Biochemist: Our target is the UspA domain-containing protein from Streptosporangiaceae, perhaps one domain of it, and the binder is a 73-residue minibinder.
Target sequence: MIVVGVDGSAAGLEAAGWAAREAVLRESPLRLVHVIPHWVSAMHNDAPFGEVGRWMRAGAESVLRDAVEFVREEWPAVELTVETVFGDSRRALIDESHVADLLVVGNHGIGGFRGLLVGSVAIGVAGRTHCPVGVVRSGASTARGELLVGMDGSQGSLGAAAFAFAEAALRGAGVRAVHVVPRLPRTIEDLAAAQEEEGGVVVLRGRRERRAMAERAARTAVAEHLAMLSARYPEVPLTEREAEGHPAEVLSEVSASAQLLVVGSRGRGGFSGLLLGSVTHALLHHVRCPLVIVPTTTDQEAESPAQTAE
Starting binder sequence: DDDDDDDFLDDIADEMNLDSLLQMFRLFERSSSSSSDGDSKRLSSTFLKILEFIIIMAEKKLDKKKNNDDDDD

Predicted structure:
Amino acid sequence: MIVVGVDGSAAGLEAAGWAAREAVLRESPLRLVHVIPHWVSAMHNDAPFGEVGRWMRAGAESVLRDAVEFVREEWPAVELTVETVFGDSRRALIDESHVADLLVVGNHGIGGFRGLLVGSVAIGVAGRTHCPVGVVRSGASTARGELLVGMDGSQGSLGAAAFAFAEAALRGAGVRAVHVVPRLPRTIEDLAAAQEEEGGVVVLRGRRERRAMAERAARTAVAEHLAMLSARYPEVPLTEREAEGHPAEVLSEVSASAQLLVVGSRGRGGFSGLLLGSVTHALLHHVRCPLVIVPTTTDQEAESPAQTAE
Amino acid sequence: DDDDDDDFLDDIADEMNLDSLLQMFRLFERSSSSSSDGDSKRLSSTFLKILEFIIIMAEKKLDKKKNNDDDDD
């Protein structure tokens, strides 16, 4: 089952249309959800300002009706249900992710006010869902091109690759796996350390050697996993690309020509206390196609209780 | 009677957040853009009630924030 959050915005409607295409591809039901604030449920007809409660409920019905009409116009055969949910939008959609195979939201840009903000719903759910989450930007995508996956050898990126291959098989598309290698030296701090000590070159060289070993291990893990997925999906063409630079910047640039970018919620270097890695958080703001964020193995992490203690 | 209504509105204000207010304003934009002539005339009195509600909620939120800011360090 695919769940899409709709809010009456153009971005929400584009997210609904994108989700409807996914539902057809997967032969899966689509559920349209609109969340209204919990306090509306207390504003019955006899309450003070009961007209506001009626107006909010009528507005919610209108949002769902418009979304149904929008979806039915292009995807008349999709199995479609609607629901109004009372609560906080982020929490309600995270709760829906427990029973969904894919959760879809719009970017809900406040672009007119600040021009730079991704909607609070998209940011609030992206690292907290129990299923993959698709974030659809207004006017950002084409229906053709490759599916991109960002690779760094982490468990999150391996799960993202599995999602990308399964999706590519459904679409009859290829996968481009992009591994971004950081430039060296990376910081003034590294250069300053080398200048301050007579053994500074040795310390900097040791850090370079450790980074090279970690990067080589990451390349091996990526190659082995992609080979396994390619064998499992022989119909899906695979292109591997290594690029040097800042991962979010590189992935954002290549996303302009892609159908979809798939990433994990966290990468290799993320803090365990963060729900979203810095790369994925930046991509929410800058990606130029639909973005799917695959959660970092919450089911598998249930076997590792030390990571949930924080 | 009036005290009961004020207590109810205080409870609503406690639950209300910025996202709630933004959702109400967004619904205003949709209503204004898509209204027919007949619907626009009926909405004028409802519109005033909605504005009155928003103002009351904003005042209650500001009073609570002011009280919190006046607490000593």
């Amino acid at each position: 089952m695919i769940v899409v959050g709709v809010d009456g915005s153009a971005a929400g409607l584009e997210a609904a249309g994108w989700a409807a295409r996914e539902a057809v591809l997967r032969e899966s039901p689509l559920r349209l959800v609109h969340v209204i604030p919990h306090w509306v449920s207390a504003m019955h007809n006899d309450a003070p300002f009961g007209e506001v409660g009626r107006w909010m409920r009528a507005g919610a019905e209108s949002v769902l009706r418009d979304a149904v009409e929008f979806v039915r116009e292009e995807w008349p055969a999709v199995e479609l249900t609607v629901e109004t949910v009372f609560g906080d939008s982020r929490r309600a959609l995270i709760d829906e992710s427990h029973v969904a195979d894919l959760l879809v939201v719009g970017n809900h840009g406040i672009g007119g006010f600040r021009g730079l903000l991704v909607g609070s719903v998209a940011i609030g759910v992206a690292g907290r869902t129990h299923c993959p989450v698709g974030v659809v930007r207004s006017g950002a995508s084409t229906a053709r091109g490759e599916l991109l996956v960002g690779m760094d050898g982490s468990q999150g990126s391996l799960g993202a690759a599995a999602f990308a291959f399964a999706e590519a098989a459904l679409r009859g598309a290829g996968v481009r796996a992009v591994h971004v290698v950081p430039r060296l030296p990376r910081t003034i701090e590294d250069l300053a350390a080398a200048q301050e000590e007579e053994g500074g070159v040795v310390v900097l060289r040791g850090r370079r050697e450790r980074r090279a070993m970690a990067e080589r291990a990451a390349r091996t893990a990526v190659a082995e996993h992609l080979a396994m997925l390619s064998a499992r999906y022989p119909e899906v063409p695979l292109t591997e690309r290594e690029a040097e630079g800042h991962p979010a910047e590189v992935l954002s640039e290549v996303s302009a020509s892609a159908q979809l970018l798939v990433v994990g919620s966290r990468g290799r270097g993320g803090f365990s206390g963060l729900l979203l890695g810095s790369v994925t958080h930046a991509l929410l703001h800058h990606v130029r196609c639909p973005l799917v964020i695959v959660p970092t193995t919450t089911d598998q992490e249930a076997e590792s209780p030390a990571q949930t203690a924080e | 009677d009036d005290d009961d209504d004020d207590d109810f509105l205080d409870d609503i204000a406690d639950e209300m957040n910025l996202d709630s207010l933004l959702q109400m304003f967004r619904l205003f934009e949709r209503s204004s853009s898509s209204s027919s002539d007949g619907d626009s005339k009926r909405l004028s009195s409802t519109f005033l009630k909605i504005l009155e509600f928003i103002i009351i909620m904003a005042e209650k939120k500001l009073d609570k924030k002011k009280n919190n800011d006046d607490d000593d360090d």
What does the site look like?

Structural biologist: It is largely hydrophobic. The target offers W39, A42, W55, M56 and V63 from helices, I36 from a strand, and P37, M43, P48 and F49 from loops. Charged D66 and R90 are also within reach. The binder covers this with three helices. Both the structures and the binding effects here are computed estimates; no experiment has tested them.

Biochemist: Start with F to L at position 8, I to W at position 12 and Q to F at position 23. Do they do anything to binding at all?

Structural biologist: Yes, together they are predicted to weaken it. On helix 1, F8 packs against the target's A42, M43, A47 and P48, while L8 only grazes P48. W12 keeps I12's contact with W39 and adds A42 and M43. On helix 2, Q23 hydrogen-bonds to H34 and to the backbone of V35; F23 gives up both, though it gains contact with V40 and A60. The smaller side chain at 8 and the lost polar contacts at 23 may both cost something. The baseline stays as it was.

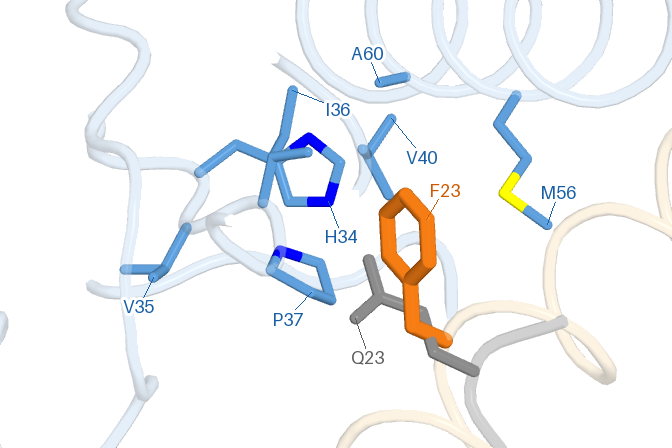
Q to F at position 23, with the old side chain in gray, the new one in orange and target residues including H34, V35 and M56 in blue. Throughout, dashed lines are the polar contacts of just the one model drawn; the text goes by what most predictions agree on, which may be fewer bonds.

Biochemist: Next, M to N at position 24, E to R at position 52 and I to Q at position 56. What is the expected outcome relative to the baseline?

Structural biologist: Likely impaired, and by a large margin. In the baseline, M24 on helix 2 packs on the target's W39, W55 and M56, while E52 and I56 on helix 3 both touch F49. The model settles on no reliable placement for this variant, so its new contacts can't be read. One plausible factor is N24, a shorter, polar side chain facing two tryptophans and a methionine. The baseline is unchanged.

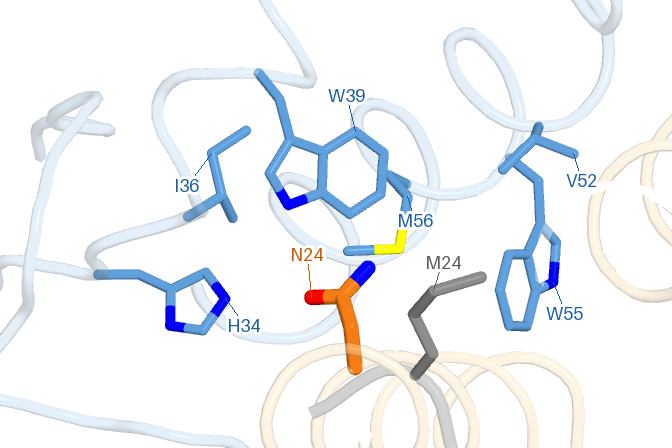
M to N at position 24, laid onto the earlier design's pose, with target residues including W39, W55 and M56.

Biochemist: What happens to affinity for the target when L to R at position 27 and K to L at position 49 are introduced?

Structural biologist: Predicted affinity falls sharply. L27, on helix 2, sits against the target's W55, M56 and G59; K49, on helix 3, packs on F49. Again the modelled pose is too uncertain to show what replaces those contacts. A charged arginine is probably a poor substitute for leucine in that hydrophobic spot, but this variant doesn't separate the two substitutions. We keep the same baseline.

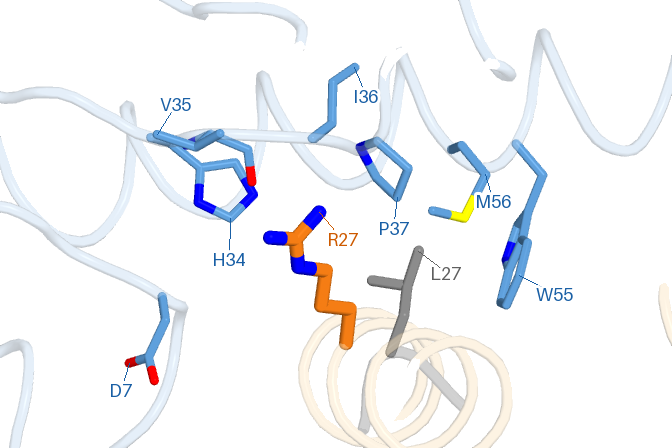
L to R at position 27, laid onto the earlier design's pose, with target residues including D7, W55 and M56.

Biochemist: Now E to Q at position 15, T to L at position 46 and I to T at position 56. Any effect on binding?

Structural biologist: Yes, the set is predicted to strengthen it. On helix 1, E15 hydrogen-bonds to the target's H38 and to the backbone of W39; Q15 keeps only the W39 bond, along with its packing there. On helix 3, T46 has no steady target contact, whereas L46 packs on E51 and W55. T56 still touches F49, as I56 did. The new hydrophobic contact with W55 may help, though the three changes aren't separated. This variant becomes the baseline.

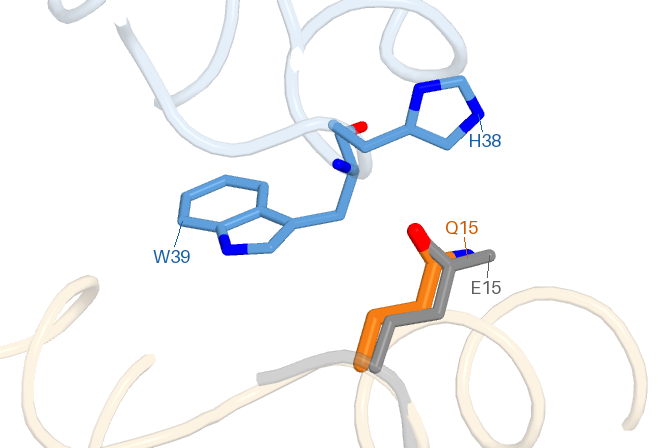
E to Q at position 15, with target residues H38 and W39.

Biochemist: On that new baseline, take M to V at position 16, S to D at position 20 and L to V at position 21. What is the expected outcome?

Structural biologist: Likely improved relative to the baseline. V16, in the loop between helices 1 and 2, still packs on the target's W39. D20, early in helix 2, keeps S20's packing on P37 and W39 and its hydrogen bond to W39. Position 21 has no steady target contact either way. Nearby, the binder's D19 gains a salt bridge with R90, while Q15 loses its hydrogen bond to the W39 backbone. The added charge pairing may contribute, but no single substitution can be credited. This is now the baseline.

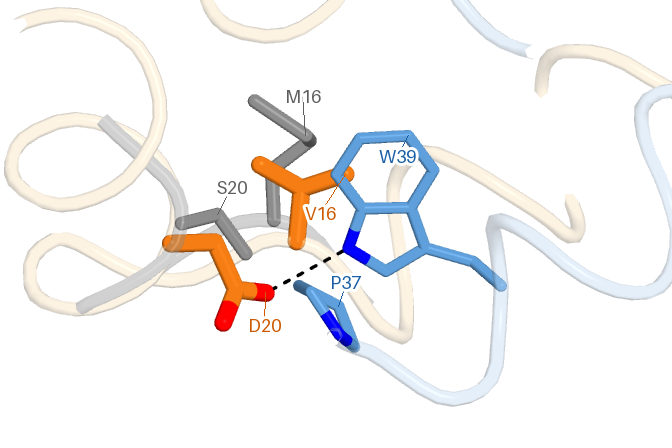
S to D at position 20 and M to V at position 16, with target residues P37 and W39.

Biochemist: What happens to affinity with M to F at position 24, R to L at position 30 and E to M at position 52?

Structural biologist: It is predicted to fall a long way. F24 keeps M24's contacts with the target's W39, W55 and M56 and adds V52. M52 still packs on F49. The marked change is on helix 2 at position 30: R30 forms a salt bridge with D66 and hydrogen bonds to S62, and L30 retains only packing on G8. Leucine can't pair with an acidic residue, which probably accounts for some of the loss. The baseline stands.

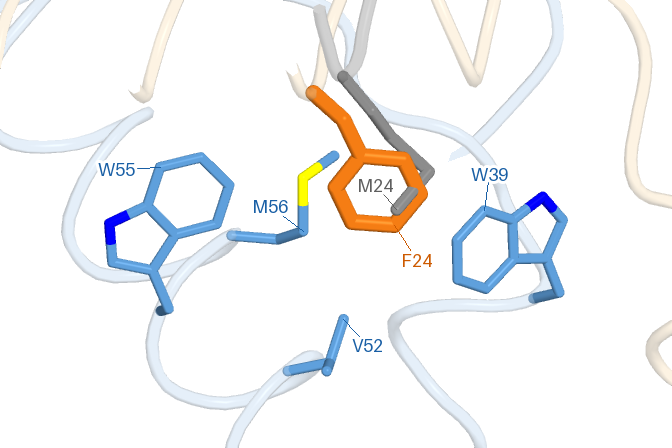
M to F at position 24, with target residues W39, V52, W55 and M56.

Biochemist: Does combining D to K at position 5, Q to L at position 23 and F to N at position 28 do anything?

Structural biologist: Yes, it is predicted to weaken binding. K5, near the start of helix 1, still packs on the target's P48. On helix 2, L23 touches I36 and M56 but lacks Q23's hydrogen bond to the V35 backbone. N28 remains against W55, as F28 was. Losing that hydrogen bond may matter, as leucine's side chain can't form one, but the other two substitutions could contribute. No change to the baseline.

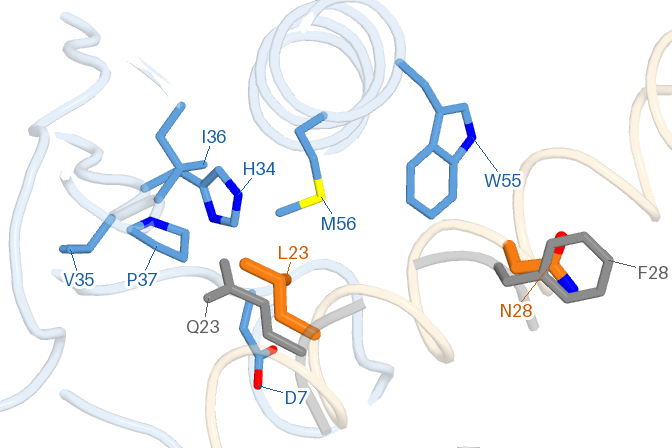
Q to L at position 23 and F to N at position 28, with target residues including V35, I36, W55 and M56.

Biochemist: Consider S to D at position 31, E to R at position 52 and F to M at position 53. What is the expected outcome?

Structural biologist: Likely impaired relative to the baseline. At the far end of helix 2, D31 gains a hydrogen bond to the target's W55, which S31 only grazes. On helix 3, R52 loses E52's contact with F49. M53 keeps M43 and F49 but drops F53's contacts with W39 and V52. Replacing an aromatic side chain that reaches W39 may be costly, though the effect isn't isolated. The baseline holds.

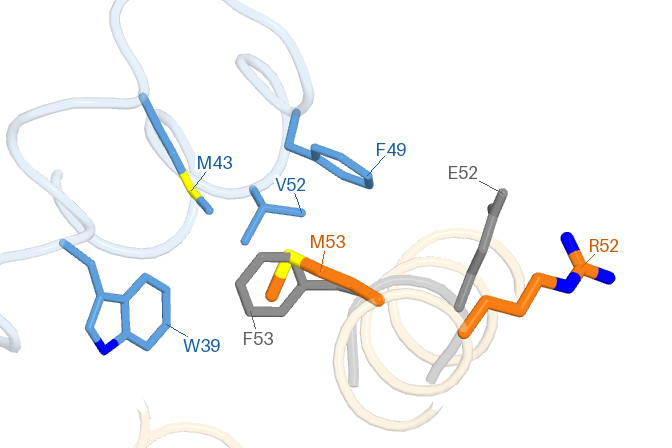
F to M at position 53 and E to R at position 52, with target residues W39, M43, F49 and V52.

Biochemist: What happens to affinity with D to S at position 11 and K to L at position 49?

Structural biologist: Predicted affinity holds about steady. Position 11, on helix 1, has no steady target contact before or after. L49 keeps K49's packing on the target's F49 and adds E51 and V52, while R30 loses its packing on S62. The contacts don't show why the wider packing at 49 brings no net gain. We carry on from the same baseline.

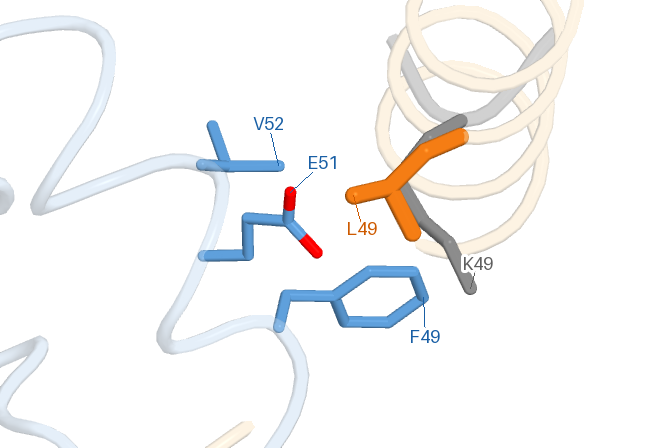
K to L at position 49, with target residues F49, E51 and V52.

Biochemist: And D to R at position 14, L to M at position 27 and E to S at position 52? Does binding respond?

Structural biologist: Not really; the prediction is neutral. R14, like D14, makes no steady contact. M27 keeps L27's packing on the target's W55, M56 and G59 and adds H34 and A60. S52 only grazes F49, while K49 gains a salt bridge with E51. Methionine and leucine are both hydrophobic, which probably explains why position 27 tolerates the swap. The baseline remains.

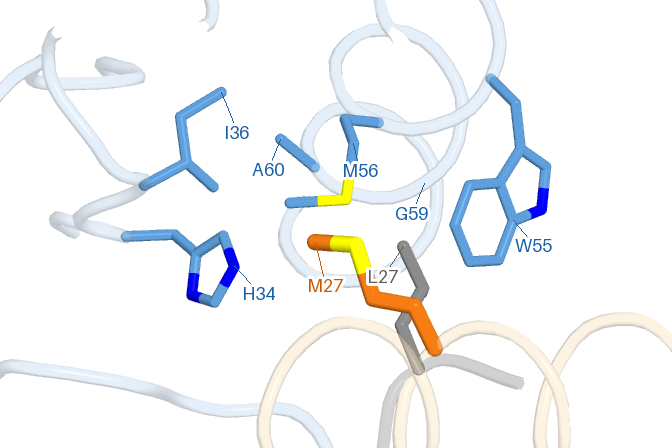
L to M at position 27, with target residues including H34, W55, M56 and A60.

Biochemist: Try D to N at position 20, S to N at position 31 and E to N at position 52. How should that compare?

Structural biologist: Likely comparable to the baseline. N20 retains D20's packing on the target's P37 and W39 and its hydrogen bond to W39. N31 gains a hydrogen bond to W55, and N52 still packs on F49. Asparagine is close to aspartate in size and also polar, so it is a plausible stand-in at position 20. The baseline isn't replaced.

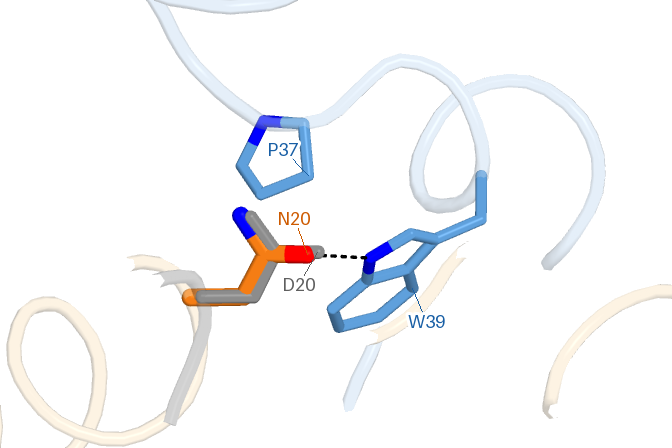
D to N at position 20, with target residues P37 and W39.

Biochemist: What happens to affinity when D to T at position 20, R to N at position 26 and E to R at position 52 go in?

Structural biologist: It is predicted to fall. T20 still packs on the target's P37 and W39, but the hydrogen bond to W39 is gone. N26, on helix 2, packs on I110, where R26 only brushes D7, G109 and I110. R52 keeps E52's contact with F49. The lost bond at position 20 may contribute, since N20 kept it without a predicted penalty. Still, three changes came together. The baseline stays put.

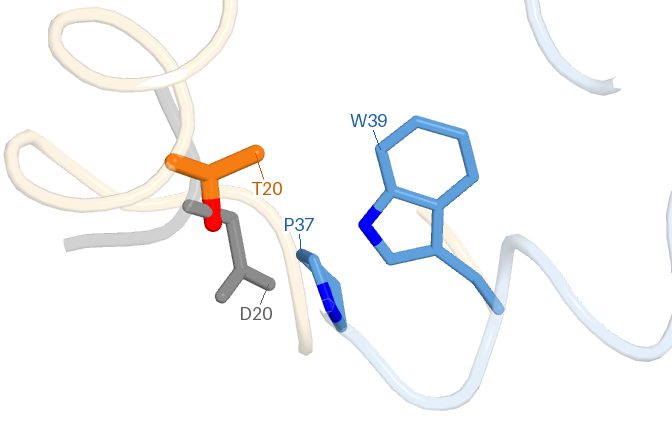
D to T at position 20, with target residues P37 and W39.

Biochemist: Does pairing S to T at position 31 with K to L at position 49 affect binding?

Structural biologist: Yes, the pair is predicted to strengthen it. T31 hydrogen-bonds to the target's W55, which S31 only grazes. L49 again packs on F49, E51 and V52. K49L alongside D11S was neutral, so S31T may be adding something, although D11S could have masked a benefit then. The W55 bond alone isn't a full explanation, because D31 and N31 formed it in variants that didn't improve. This pair joins the baseline.

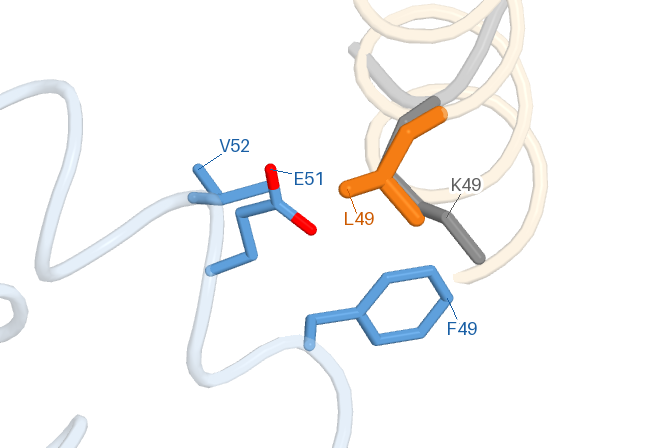
K to L at position 49, with target residues F49, E51 and V52.

Biochemist: From there, M to L at position 24 and R to Y at position 30. What is the expected outcome?

Structural biologist: Likely impaired relative to the baseline. L24 keeps the target's W39 and M56 but loses W55. Y30 hydrogen-bonds to D66 and to the S62 backbone, and packs on G8, S62 and V63, yet R30's salt bridge with D66 is gone. Tyrosine's lack of positive charge is a likely contributor, alongside the reduced contact at 24. The baseline is retained.

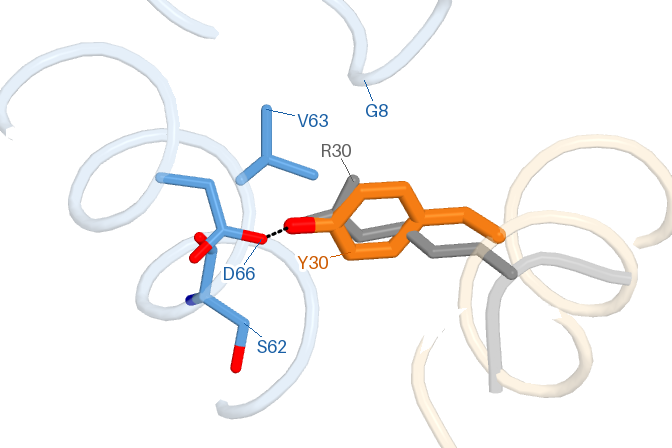
R to Y at position 30, with target residues G8, S62, V63 and D66.

Biochemist: What happens to affinity with L to R at position 27, F to Y at position 28 and R to Y at position 30?

Structural biologist: Predicted affinity drops steeply. R27 leaves the target's W55, M56 and G59 for D7, H34, V63 and I110. Y28 keeps W55 and gains several contacts, including a hydrogen bond to H34, but Y30 has no steady contact. The whole pose shifts, and the binder's D19 and D20 lose their polar contacts with R90 and W39. Putting a charge at position 27 in place of a hydrophobic side chain may help drive this, but the shift prevents a clean assignment. The baseline survives.

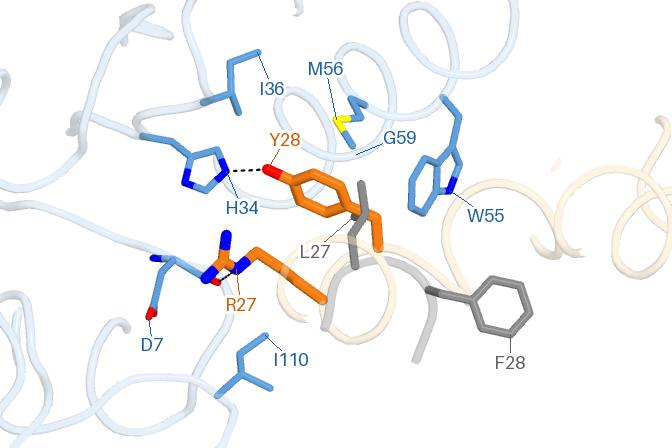
L to R at position 27 and F to Y at position 28, with target residues including D7, H34, W55 and M56.

Biochemist: So which design is the overall best?

Structural biologist: The baseline set by S31T and K49L, which also carries E15Q, M16V, S20D, L21V, T46L and I56T. It is predicted to bind far better than the starting design.
Final binder sequence: DDDDDDDFLDDIADQVNLDDVLQMFRLFERTSSSSSDGDSKRLSSLFLLILEFIITMAEKKLDKKKNNDDDDD

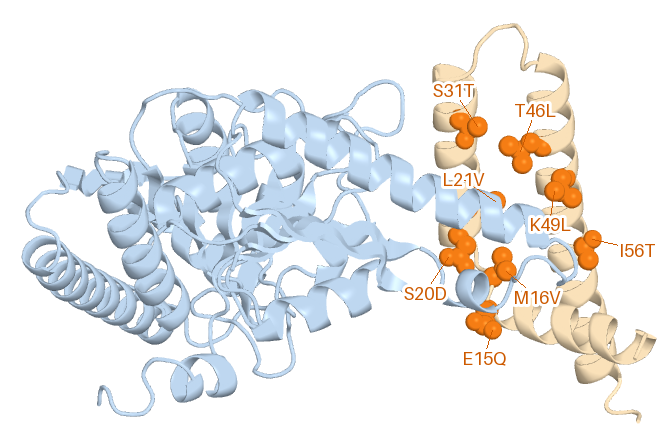
The whole final complex, with the target in pale blue, the binder in pale orange and the side chains that differ from the start as orange spheres.

Biochemist: What does this target want from a binder?

Structural biologist: The predictions favor a hydrophobic core on helix 2: leucine or methionine at 27, and methionine at 24, facing the target's W39, W55 and M56. Arginine at 27 fell far behind in both its variants, and N, F and L at 24 all came in losing combinations. Phenylalanine at 8, 28 and 53 is the safer choice, since every replacement tried there accompanied a loss.

Around that core, specific polar contacts seem worth keeping: arginine at 30 for D66 and S62, glutamine at 23 for the V35 backbone, and aspartate or asparagine at 20 for W39. On helix 3, leucine at 46 and 49 suits the surface near W55 and F49, though its separate benefit is unproven. Position 52 appears to accept E, S or N; arginine there appeared only in losing variants. Most of these lessons come from combined substitutions, so they are leads for single-change tests, not settled rules.